Antibody variants against a Geoglobus UPF0033 domain-containing protein

The target is a UPF0033 domain-containing protein from Geoglobus.

Target sequence: MRVIDLRGQKCMNHILKLEKEFRDAGEVFAAITDDESAIYDIPVWASSKGIEILEIRREGGLLKFLMRK

Starting antibody Fv, numbered sequentially along each chain: VH: QVQLQESGPGLVKPSETLSLTCTVSGGSISNYDWSWIRQPPGKGLEWIGYIAYSGGTIYNPSLKSRVTISVDTSKKQFSLKLSSVTAADTAVYYCARGDRSRRIFALDIWGQGTMVTVSS VL: QSALTQPASVSGSPGQSITISCTGTSSNVGGVYGVSWYQQHPGKAPKFMIYDVSRRASGVSNRFSGSKSGNTASLTISGLQAEDEADYYCSSADNSIRLAFGGGTKLTVL

Co-folded model of the target and the binder:
């Protein structure tokens, strides 16, 4: 399973990186980020792409998103 | 202090479009999410949808095909249109503010509500 | 998403404590967006009481407290007073950031 690492990215940049890299990921993929605003931004992005968010976890200052195309 | 007030026709004919406006006074419309909620007489609360401060909308899937929420920032208003109404759409309609600073979609300020009846 | 599950009614006597439950799924109540609680007196708009599981809104008495275990949130009202008689709704967002309300609980103070 591909894990897209968004740590160190902020706001638009984490969405831009996600947009660039999700196309080469498999049907199920993950993203991790240290930007709390992603709790709002990634679900809005996923909805616009028809991507389902299967799980969101908070672990050690990180947000982890499990997604399915 | 921020206040929300719903306005619009109290009676709508079946198959027509229900149209409501929420006016925001005493504060900014920017940087908040704005929700519509309804409550049929004697029943519970049902979330209709919201418009995020970024302009994106999220709707209740059961209503999505019939709902449009929009914002007019210059007038400090946001609106609800619900098409093809039936008697099942009779309810008190509330507008409410969502404050993202609390890291959740909590609805911290509510309008007083307006009754909309769908009747021939 | 489906409405969150609340008991239809609860009751208590003045001075007692009562608890209202709110059960959802791992994607909403059990998830990362927290739980909010609203009080609604007859003929009135809902009043914002609790957010983020356990935080009280401004001006809300410390007699109101919230908690969560797994996929079930709880609102506890201690020292019941007559004015606490109202309908109580929980709400939570799911992973698609869609809100859901519980079905509501009517609290009667006897």
């Amino acid at each position: 399973m591909r894990v897209i690492d968004l740590r160190g990215q902020k706001c638009m940049n984490h969405i831009l990186k996600l947009e660039k890299e999700f196309r080469d990921a498999g049907e199920v993929f993950a993203a991790i980020t240290d930007d709390e605003s992603a709790i709002y931004d990634i679900p809005v992005w996923a909805s616009s792409k028809g991507i389902e968010i299967l799980e969101i976890r908070r672990e050690g200052g990180l947000l982890k998103f499990l997604m399915r195309k | 202090q921020v206040q929300l007030q719903e306005s619009g026709p109290g009676l709508v004919k079946p198959s027509e479009t229900l149209s409501l406006t929420c006016t925001v006074s005493g504060g900014s419309i920017s940087n908040y999410d704005w929700s519509w909620i309804r409550q049929p007489p004697g029943k519970g609360l049902e979330w209709i949808g919201y418009i995020a401060y970024s302009g994106g909308t999220i709707y209740n899937p059961s209503l999505k095909s019939r709902v449009t929420i929009s914002v007019d920032t210059s007038k400090k208003q946001f609106s609800l249109k619900l098409s093809s109404v039936t008697a099942a759409d009779t309810a008190v309609y509330y507008c409410a503010r969502g404050d993202r600073s609390r890291r959740i979609f909590a609805l911290d300020i509510w309008g007083q509500g307006t009754m909309v009846t769908v009747s021939s | 998403q489906s409405a969150l599950t609340q008991p239809a009614s609860v009751s208590g006597s003045p001075g007692q404590s009562i608890t209202i439950s709110c059960t959802g799924t791992s994607s909403n109540v059990g998830g990362v967006y927290g739980v909010s609680w609203y009080q609604q007196h007859p003929g009135k708009a809902p009043k914002f009481m609790i957010y983020d599981v356990s935080r009280r809104a401004s001006g809300v008495s410390n007699r109101f407290s919230g908690s969560k275990s797994g996929n079930t949130a709880s609102l506890t009202i201690s020292g019941l007073q007559a004015e606490d008689e109202a309908d109580y709704y929980c709400s939570s967002a799911d992973n698609s950031i869609r809100l859901a309300f519980g079905g509501g609980t009517k609290l009667t103070v006897l």

All structures and effects described here come from computation, and none was measured by experiment.

1. The first mutant swaps heavy-chain Ile104 to Phe and light-chain Val32 to Asp. Ile104 only grazes target Tyr40, while Val32 lies against target Ile39, Ile56 and Arg58. The pair is predicted to weaken binding, and the model cannot place the antibody reliably. A carboxylate beside two isoleucines is a plausible cost, though either swap could be responsible.

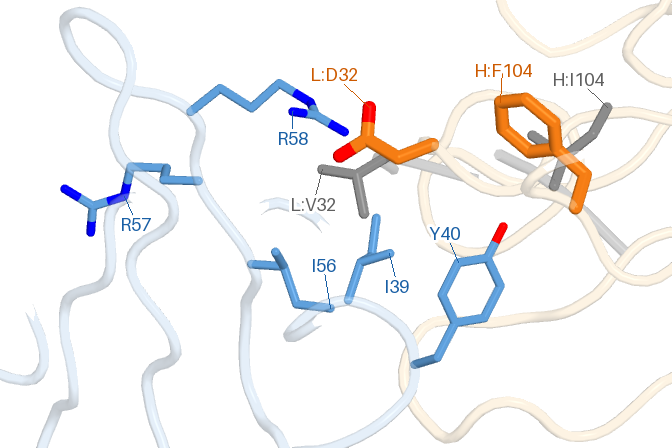
Light-chain Val32 to Asp and heavy-chain Ile104 to Phe near target Ile39, Tyr40, Ile56 and Arg58, with old side chains gray, new ones orange and target residues blue. Throughout, dashed lines are the polar contacts of just the one model drawn; the description keeps to bonds found in a majority of the models.

2. Heavy-chain Arg103 goes to Ser and heavy-chain Ile104 to Lys. Arg103 forms a salt bridge with target Glu36 but also sits near the like charge of target Arg58. This mutant scores level with the parent, which we keep. Ser103 has no lasting contact, and Lys104 rests against target Tyr40. Losing the salt bridge may be offset by relief of the repulsion or by the lysine's contact.

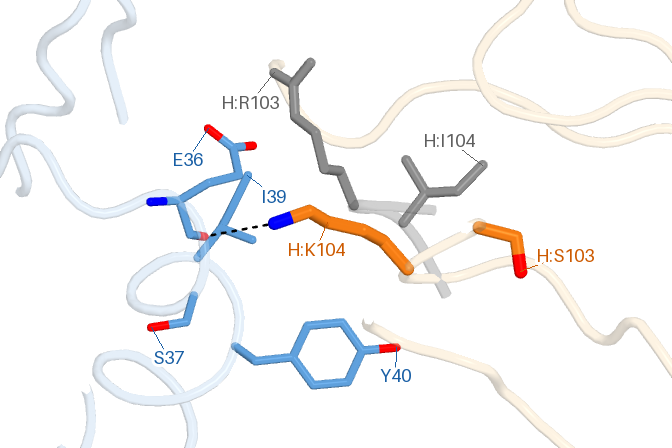
Heavy-chain Arg103 to Ser and Ile104 to Lys near target Glu36, Ile39 and Tyr40, with the old binder laid onto the new pose.

3. Here the swaps are heavy-chain Arg100 to Tyr, heavy-chain Arg103 to Trp and light-chain Tyr33 to Leu. Besides the Arg103 salt bridge, the parent has Arg100 touching target Tyr40, with a backbone hydrogen bond, and Tyr33 covering target Ile39 and Ile56 while hydrogen bonding to the Ile39 backbone. Predicted binding is far worse, with no dependable binding mode. Several polar anchors change at once, so the cost cannot be apportioned.

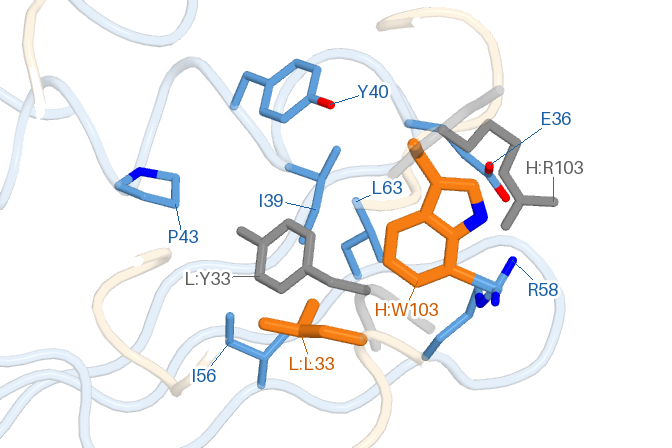
Heavy-chain Arg103 to Trp and light-chain Tyr33 to Leu among target Glu36, Ile39, Tyr40, Ile56 and Arg58.

4. Light-chain Tyr33, the partner of target Ile39 and Ile56, now changes alone, to Trp. By the model, the mutant is less likely to bind, and its placement is uncertain. Aromatic character evidently is not enough: the indole is bulkier and probably cannot offer a hydrogen bond where the tyrosine hydroxyl does.

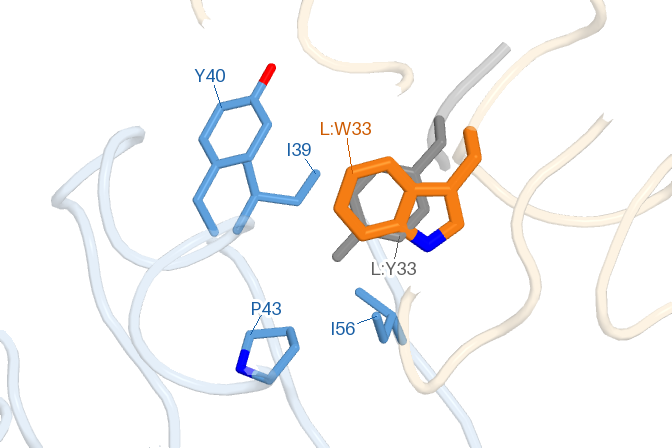
Light-chain Tyr33 to Trp beside target Ile39, Tyr40, Pro43 and Ile56.

5. This mutant combines heavy-chain Ile58 to Leu, heavy-chain Arg103 to Ile and light-chain Ile97 to Asp. Ile58 brushes target Ser47, Arg103 pairs with target Glu36, and Ile97 sits on Pro43 and Val44 of the target helix. The combination is predicted to destabilize the complex greatly, and no trustworthy arrangement emerges. Putting a charge on that nonpolar helix face is the likeliest problem, but it is not tested separately.

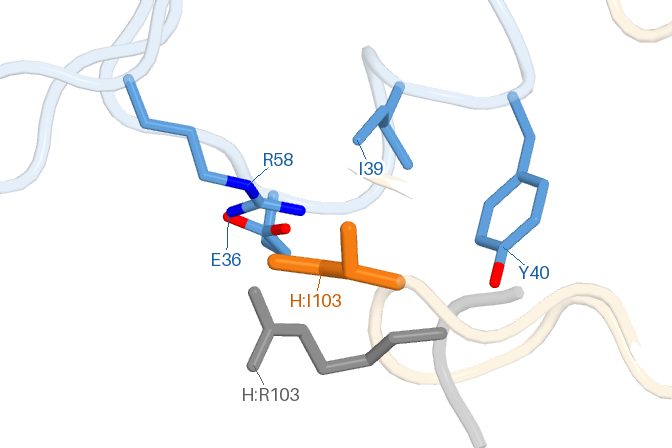
Heavy-chain Arg103 to Ile near target Glu36, Ile39, Tyr40 and Arg58, with the mutant laid onto the earlier design's pose.

6. Heavy-chain Gly98 becomes Asn, light-chain Ala57 becomes Pro and light-chain Asn95 becomes Tyr. Only Asn95 has steady contacts, with Ile53 and Ile56 of a target strand. The mutant scores far above the parent and replaces it. Tyr95 spans target Ile53, Leu54, Glu55 and Ile56, Asn98 just reaches target Tyr40, and Pro57 stays off the interface. Heavy-chain Ile58 also gains contact with target Val44, and light-chain Ile97 with target Tyr40. A broad ring covering the strand is an attractive explanation, although the other swaps may contribute.

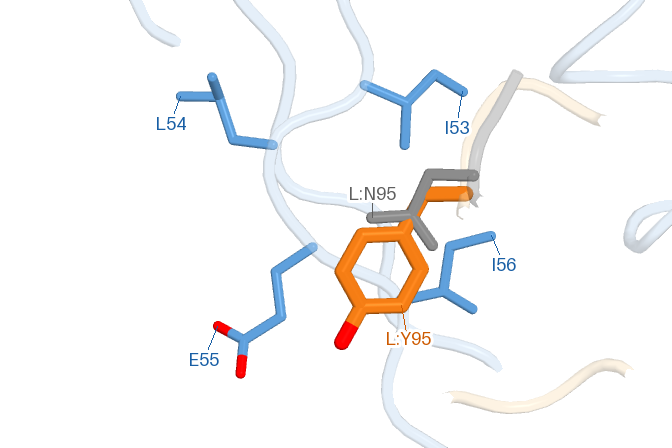
Light-chain Asn95 to Tyr along target Ile53, Leu54, Glu55 and Ile56.

7. In the new parent, light-chain Tyr33 goes to Ile. The tyrosine still contacts target Ile39 and Ile56 and bonds to the Ile39 backbone. This swap is predicted to weaken binding sharply. Ile33 keeps only the nonpolar contact with Ile39. Heavy-chain Phe105 gains contact with target Tyr40, but heavy-chain Arg103 loses target Glu36, and light-chain Val32 and Ile97 lose target Ile39 and Tyr40, respectively. Tyrosine's reach and hydroxyl seem to hold the neighborhood together.

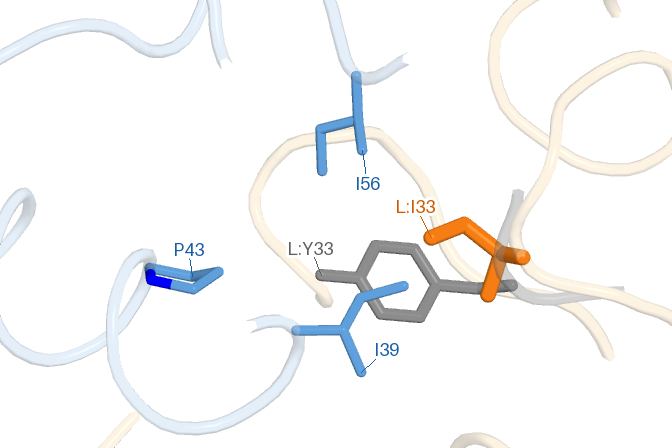
Light-chain Tyr33 to Ile with target Ile39, Pro43 and Ile56.

8. The next swaps are heavy-chain Asn31 to Ser, heavy-chain Ile104 to Lys and light-chain Tyr95 back to Asn. Asn31 has no steady contact, Ile104 makes a backbone hydrogen bond with target Tyr40, and Tyr95 lies along the target strand. The result scores far below the parent. Ser31 stays out of contact and Lys104 keeps the bond, though heavy-chain Arg103 loses its own backbone bond to Tyr40. Asn95 touches only target Ile53 and Ile56. This supports the importance of the ring at light-chain 95 without isolating it.

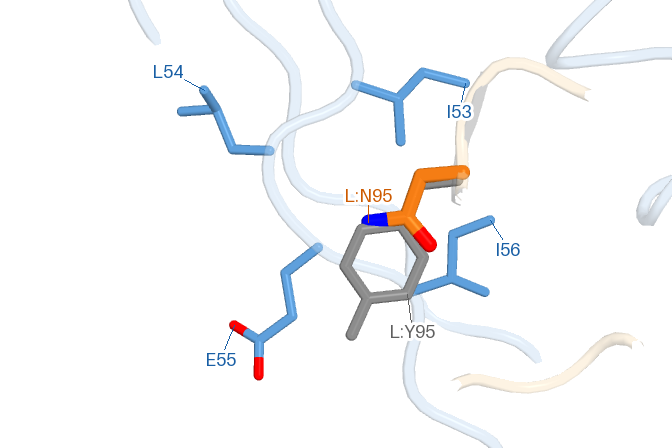
Light-chain Tyr95 to Asn against the target strand from Ile53 to Ile56.

9. Heavy-chain Ile104, with its backbone hydrogen bond to target Tyr40, changes to Tyr. The model predicts better binding, and this mutant becomes the parent. Tyr104 keeps the same bond, while heavy-chain Arg103 loses its backbone bond to Tyr40. The contacts do not explain the gain; the ring may help shape the CDR-H3 loop.

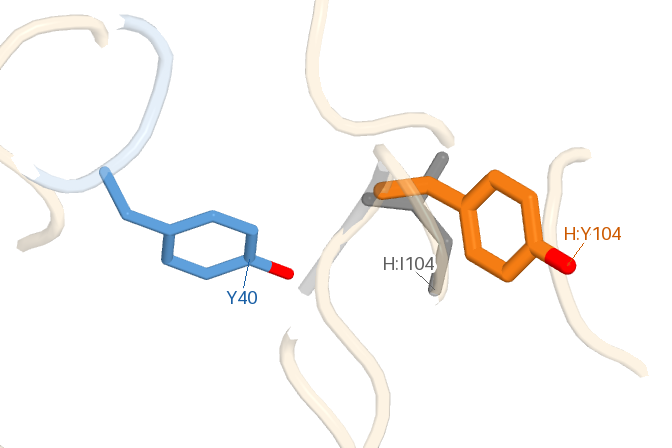
Heavy-chain Ile104 to Tyr next to target Tyr40.

10. Heavy-chain Asn98, which in this parent hydrogen bonds to target Tyr40, goes to Asp. The swap is predicted to destabilize the complex. Asp98 loses the bond and makes only glancing contact with Tyr40. Since the side chains are similar in shape, the likely cause is the added charge or the loss of the amide's donor group.

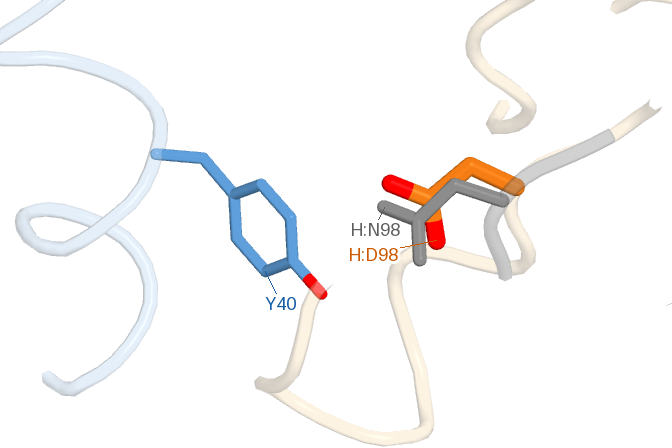
Heavy-chain Asn98 to Asp near target Tyr40.

11. Heavy-chain Phe105 to Leu is paired with light-chain Tyr33 to Asn. Phe105 leans on target Tyr40, and Tyr33 holds target Ile39 and Ile56. By the model, binding becomes less likely. Leu105 hardly reaches Tyr40, and Asn33 hardly reaches Ile39. Light-chain Val32 and Ile97 again lose target Ile39 and Tyr40, and heavy-chain Arg103 loses a backbone bond to target Arg58. Both replacements look too small to fill the space the rings occupied.

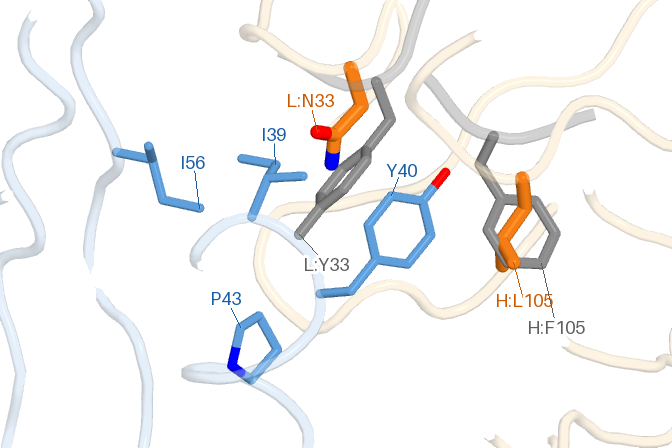
Light-chain Tyr33 to Asn and heavy-chain Phe105 to Leu around target Ile39, Tyr40, Pro43 and Ile56.

12. Light-chain Val32 goes to Leu. The valine nestles against target Ile39 and Ile56 and has a backbone hydrogen bond with target Arg58. The mutant scores below the parent. Leu32 touches target Ile56 and Arg57, giving up Ile39 and the bond. Heavy-chain Arg103 also loses its backbone bond to Arg58, while heavy-chain Ile58 gains target Ser47. The site appears to prefer valine's compact shape to a longer hydrophobe.

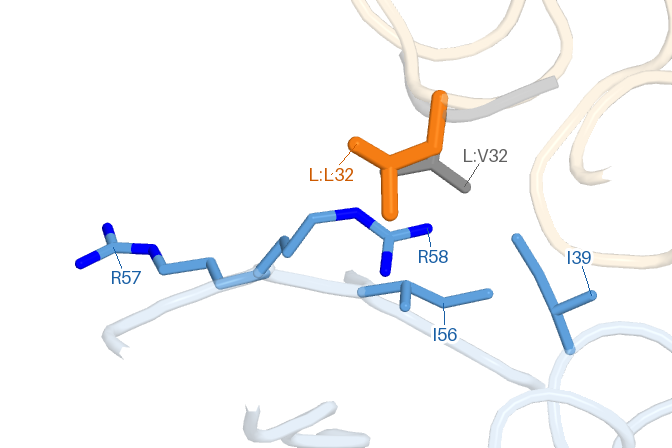
Light-chain Val32 to Leu among target Ile39, Ile56, Arg57 and Arg58.

13. Light-chain Ser96, in light contact with target Pro43 and Ile53, becomes Gly. Predicted binding is weaker. Gly96 retains only a faint touch on Pro43. So little contact is lost that added flexibility in CDR-L3 may be part of the reason.

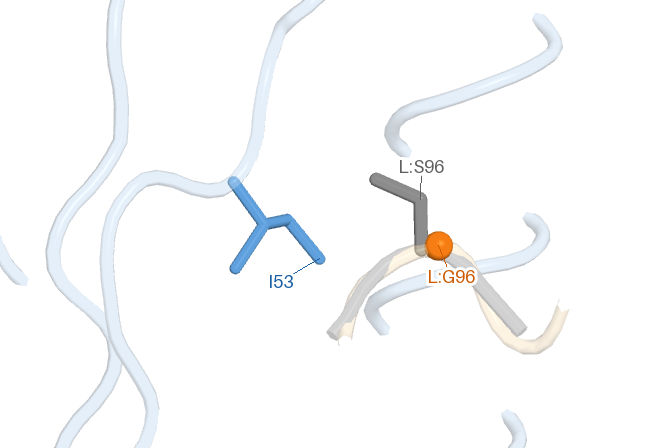
Light-chain Ser96 to Gly beside target Ile53.

14. Light-chain Tyr95 goes to Phe and light-chain Ser96 to Asn. Tyr95 covers target Ile53 through Ile56, while Ser96 skims target Pro43 and Ile53. The pair is predicted to strengthen binding and is carried forward. Phe95 covers the same stretch, so the hydroxyl seems dispensable. Asn96 rests on Ile53 and hydrogen bonds to its backbone and to target Glu52. Light-chain Arg98 gains a salt bridge with Glu52, and heavy-chain Thr57 a backbone bond with target Ser47. The new polar network probably explains the gain, though neither swap is tested alone.

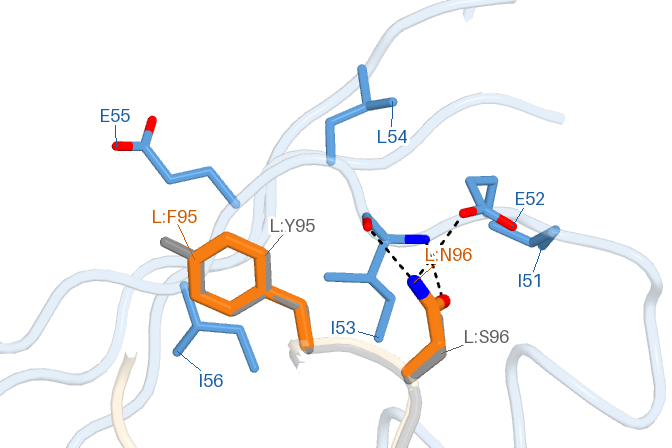
Light-chain Tyr95 to Phe and Ser96 to Asn along target residues Ile51 to Ile56.

15. Heavy-chain Tyr104 to Phe comes with light-chain Tyr33 to Ile. Tyr104 has its backbone bond with target Tyr40, and Tyr33 its usual hold on target Ile39 and Ile56. This mutant is predicted to bind much worse. Phe104 preserves the bond, and heavy-chain Arg100 gains one to Tyr40. Ile33 again loses Ile56 and the Ile39 hydrogen bond, and light-chain Ile97 slips off Tyr40. Ile33 was very costly by itself in mutant 7, so it could account for the whole drop.

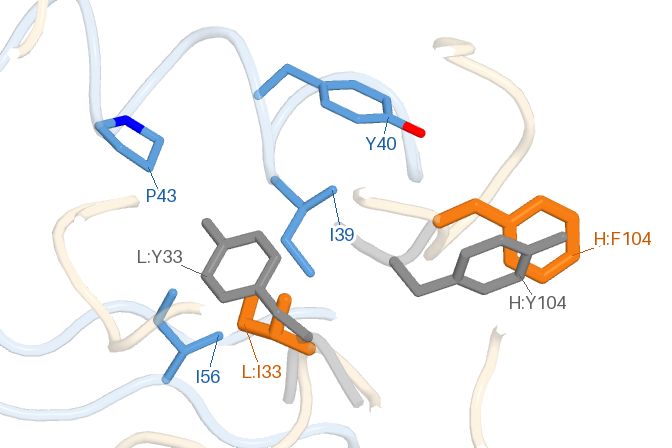
Light-chain Tyr33 to Ile and heavy-chain Tyr104 to Phe near target Ile39, Tyr40, Pro43 and Ile56.

16. Light-chain Phe95, lying across target Ile53 through Ile56, changes to Ile. The model finds this mutant far less likely to bind. Ile95 no longer reaches target Leu54, and light-chain Asn96 loses its bond to target Glu52. Heavy-chain Thr57 and Ile58 lose target Ser47 and Val44, respectively, although light-chain Ile97 picks up Val44. Hydrophobicity alone seems insufficient here; the flat ring probably seats the surrounding contacts too.

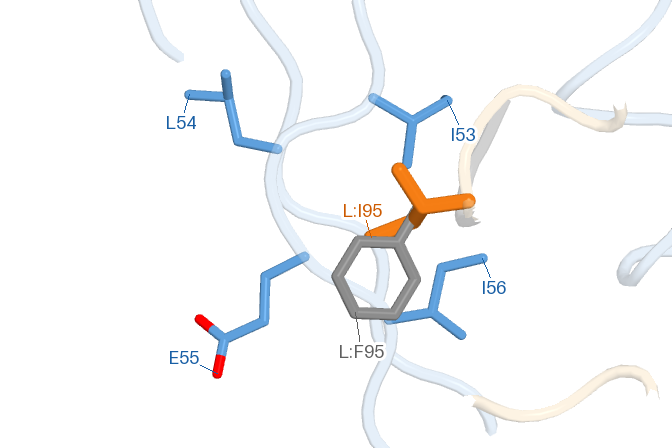
Light-chain Phe95 to Ile over target Ile53, Leu54, Glu55 and Ile56.

17. Heavy-chain Arg100 goes to Tyr, heavy-chain Arg103 to Gln and light-chain Phe95 to Leu. Arg100 lies against target Tyr40 and forms a salt bridge with target Asp41, Arg103 is near target Arg58, and Phe95 covers the strand. The swaps are predicted to destabilize the complex substantially. Tyr100 keeps Tyr40 but lacks the salt bridge, Gln103 has no steady partner, and Leu95 reaches only target Ile53 and Ile56. The antibody shifts: heavy-chain Asp33 and Tyr53 now meet Tyr40, while heavy-chain Thr57, Ile58 and Tyr104 lose contacts. Losing the ring and the salt bridge probably outweighs any relief of repulsion.

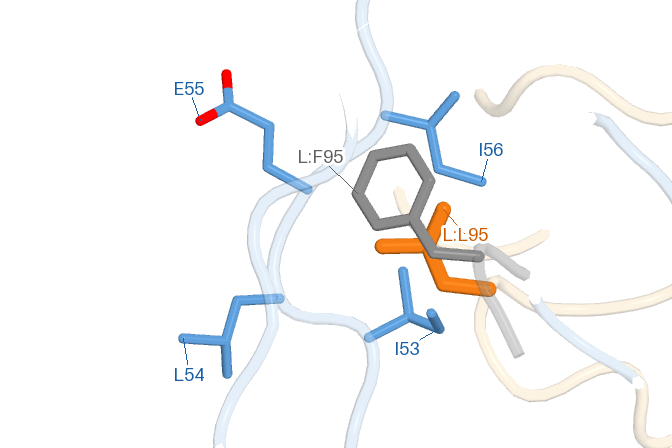
Light-chain Phe95 to Leu at the target strand from Ile53 to Ile56.

The best design is mutant 14, which scores far above the starting antibody and has a confidently predicted interface. It carries heavy-chain Gly98 to Asn and Ile104 to Tyr, and light-chain Ala57 to Pro, Asn95 to Phe and Ser96 to Asn.

Final sequence: VH: QVQLQESGPGLVKPSETLSLTCTVSGGSISNYDWSWIRQPPGKGLEWIGYIAYSGGTIYNPSLKSRVTISVDTSKKQFSLKLSSVTAADTAVYYCARNDRSRRYFALDIWGQGTMVTVSS VL: QSALTQPASVSGSPGQSITISCTGTSSNVGGVYGVSWYQQHPGKAPKFMIYDVSRRPSGVSNRFSGSKSGNTASLTISGLQAEDEADYYCSSADFNIRLAFGGGTKLTVL

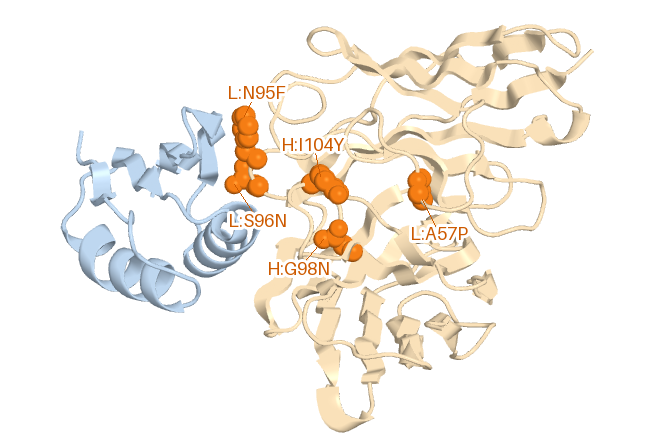
The whole final complex, with the target pale blue, the binder pale orange and side chains that differ from the start as orange spheres.

The predictions favor a binder that covers both the target helix around Ile39 to Ser47 and the strand from Glu52 to Ile56. The clearest preferences are on the light chain: tyrosine at 33, to bridge target Ile39 and Ile56 and bond to the Ile39 backbone, and Phe or Tyr at 95, to lie along the strand. Compact Val32 suits the same isoleucines, and nonpolar Ile97 sits on target Tyr40 and Pro43. Light-chain Asn96 and Arg98 supply polar partners for target Glu52.

On the heavy chain, the model prefers neutral Asn to Asp at 98 and Tyr to Ile at 104. The best design also keeps Phe105 and Arg100 against target Tyr40, with Arg100 paired to target Asp41, and Tyr50, Thr57 and Ile58 at target Val44 and Ser47, though none of these is tested alone. Heavy-chain Arg103 remains near the like charge of target Arg58, with no clear evidence that it is needed.

The predictions argue against replacing light-chain Tyr33, using a nonaromatic residue at light-chain 95, lengthening light-chain Val32 or putting glycine at light-chain 96. More tentatively, since those swaps came with others, they disfavor acidic side chains at light-chain 32 and 97, which face the target's nonpolar surface.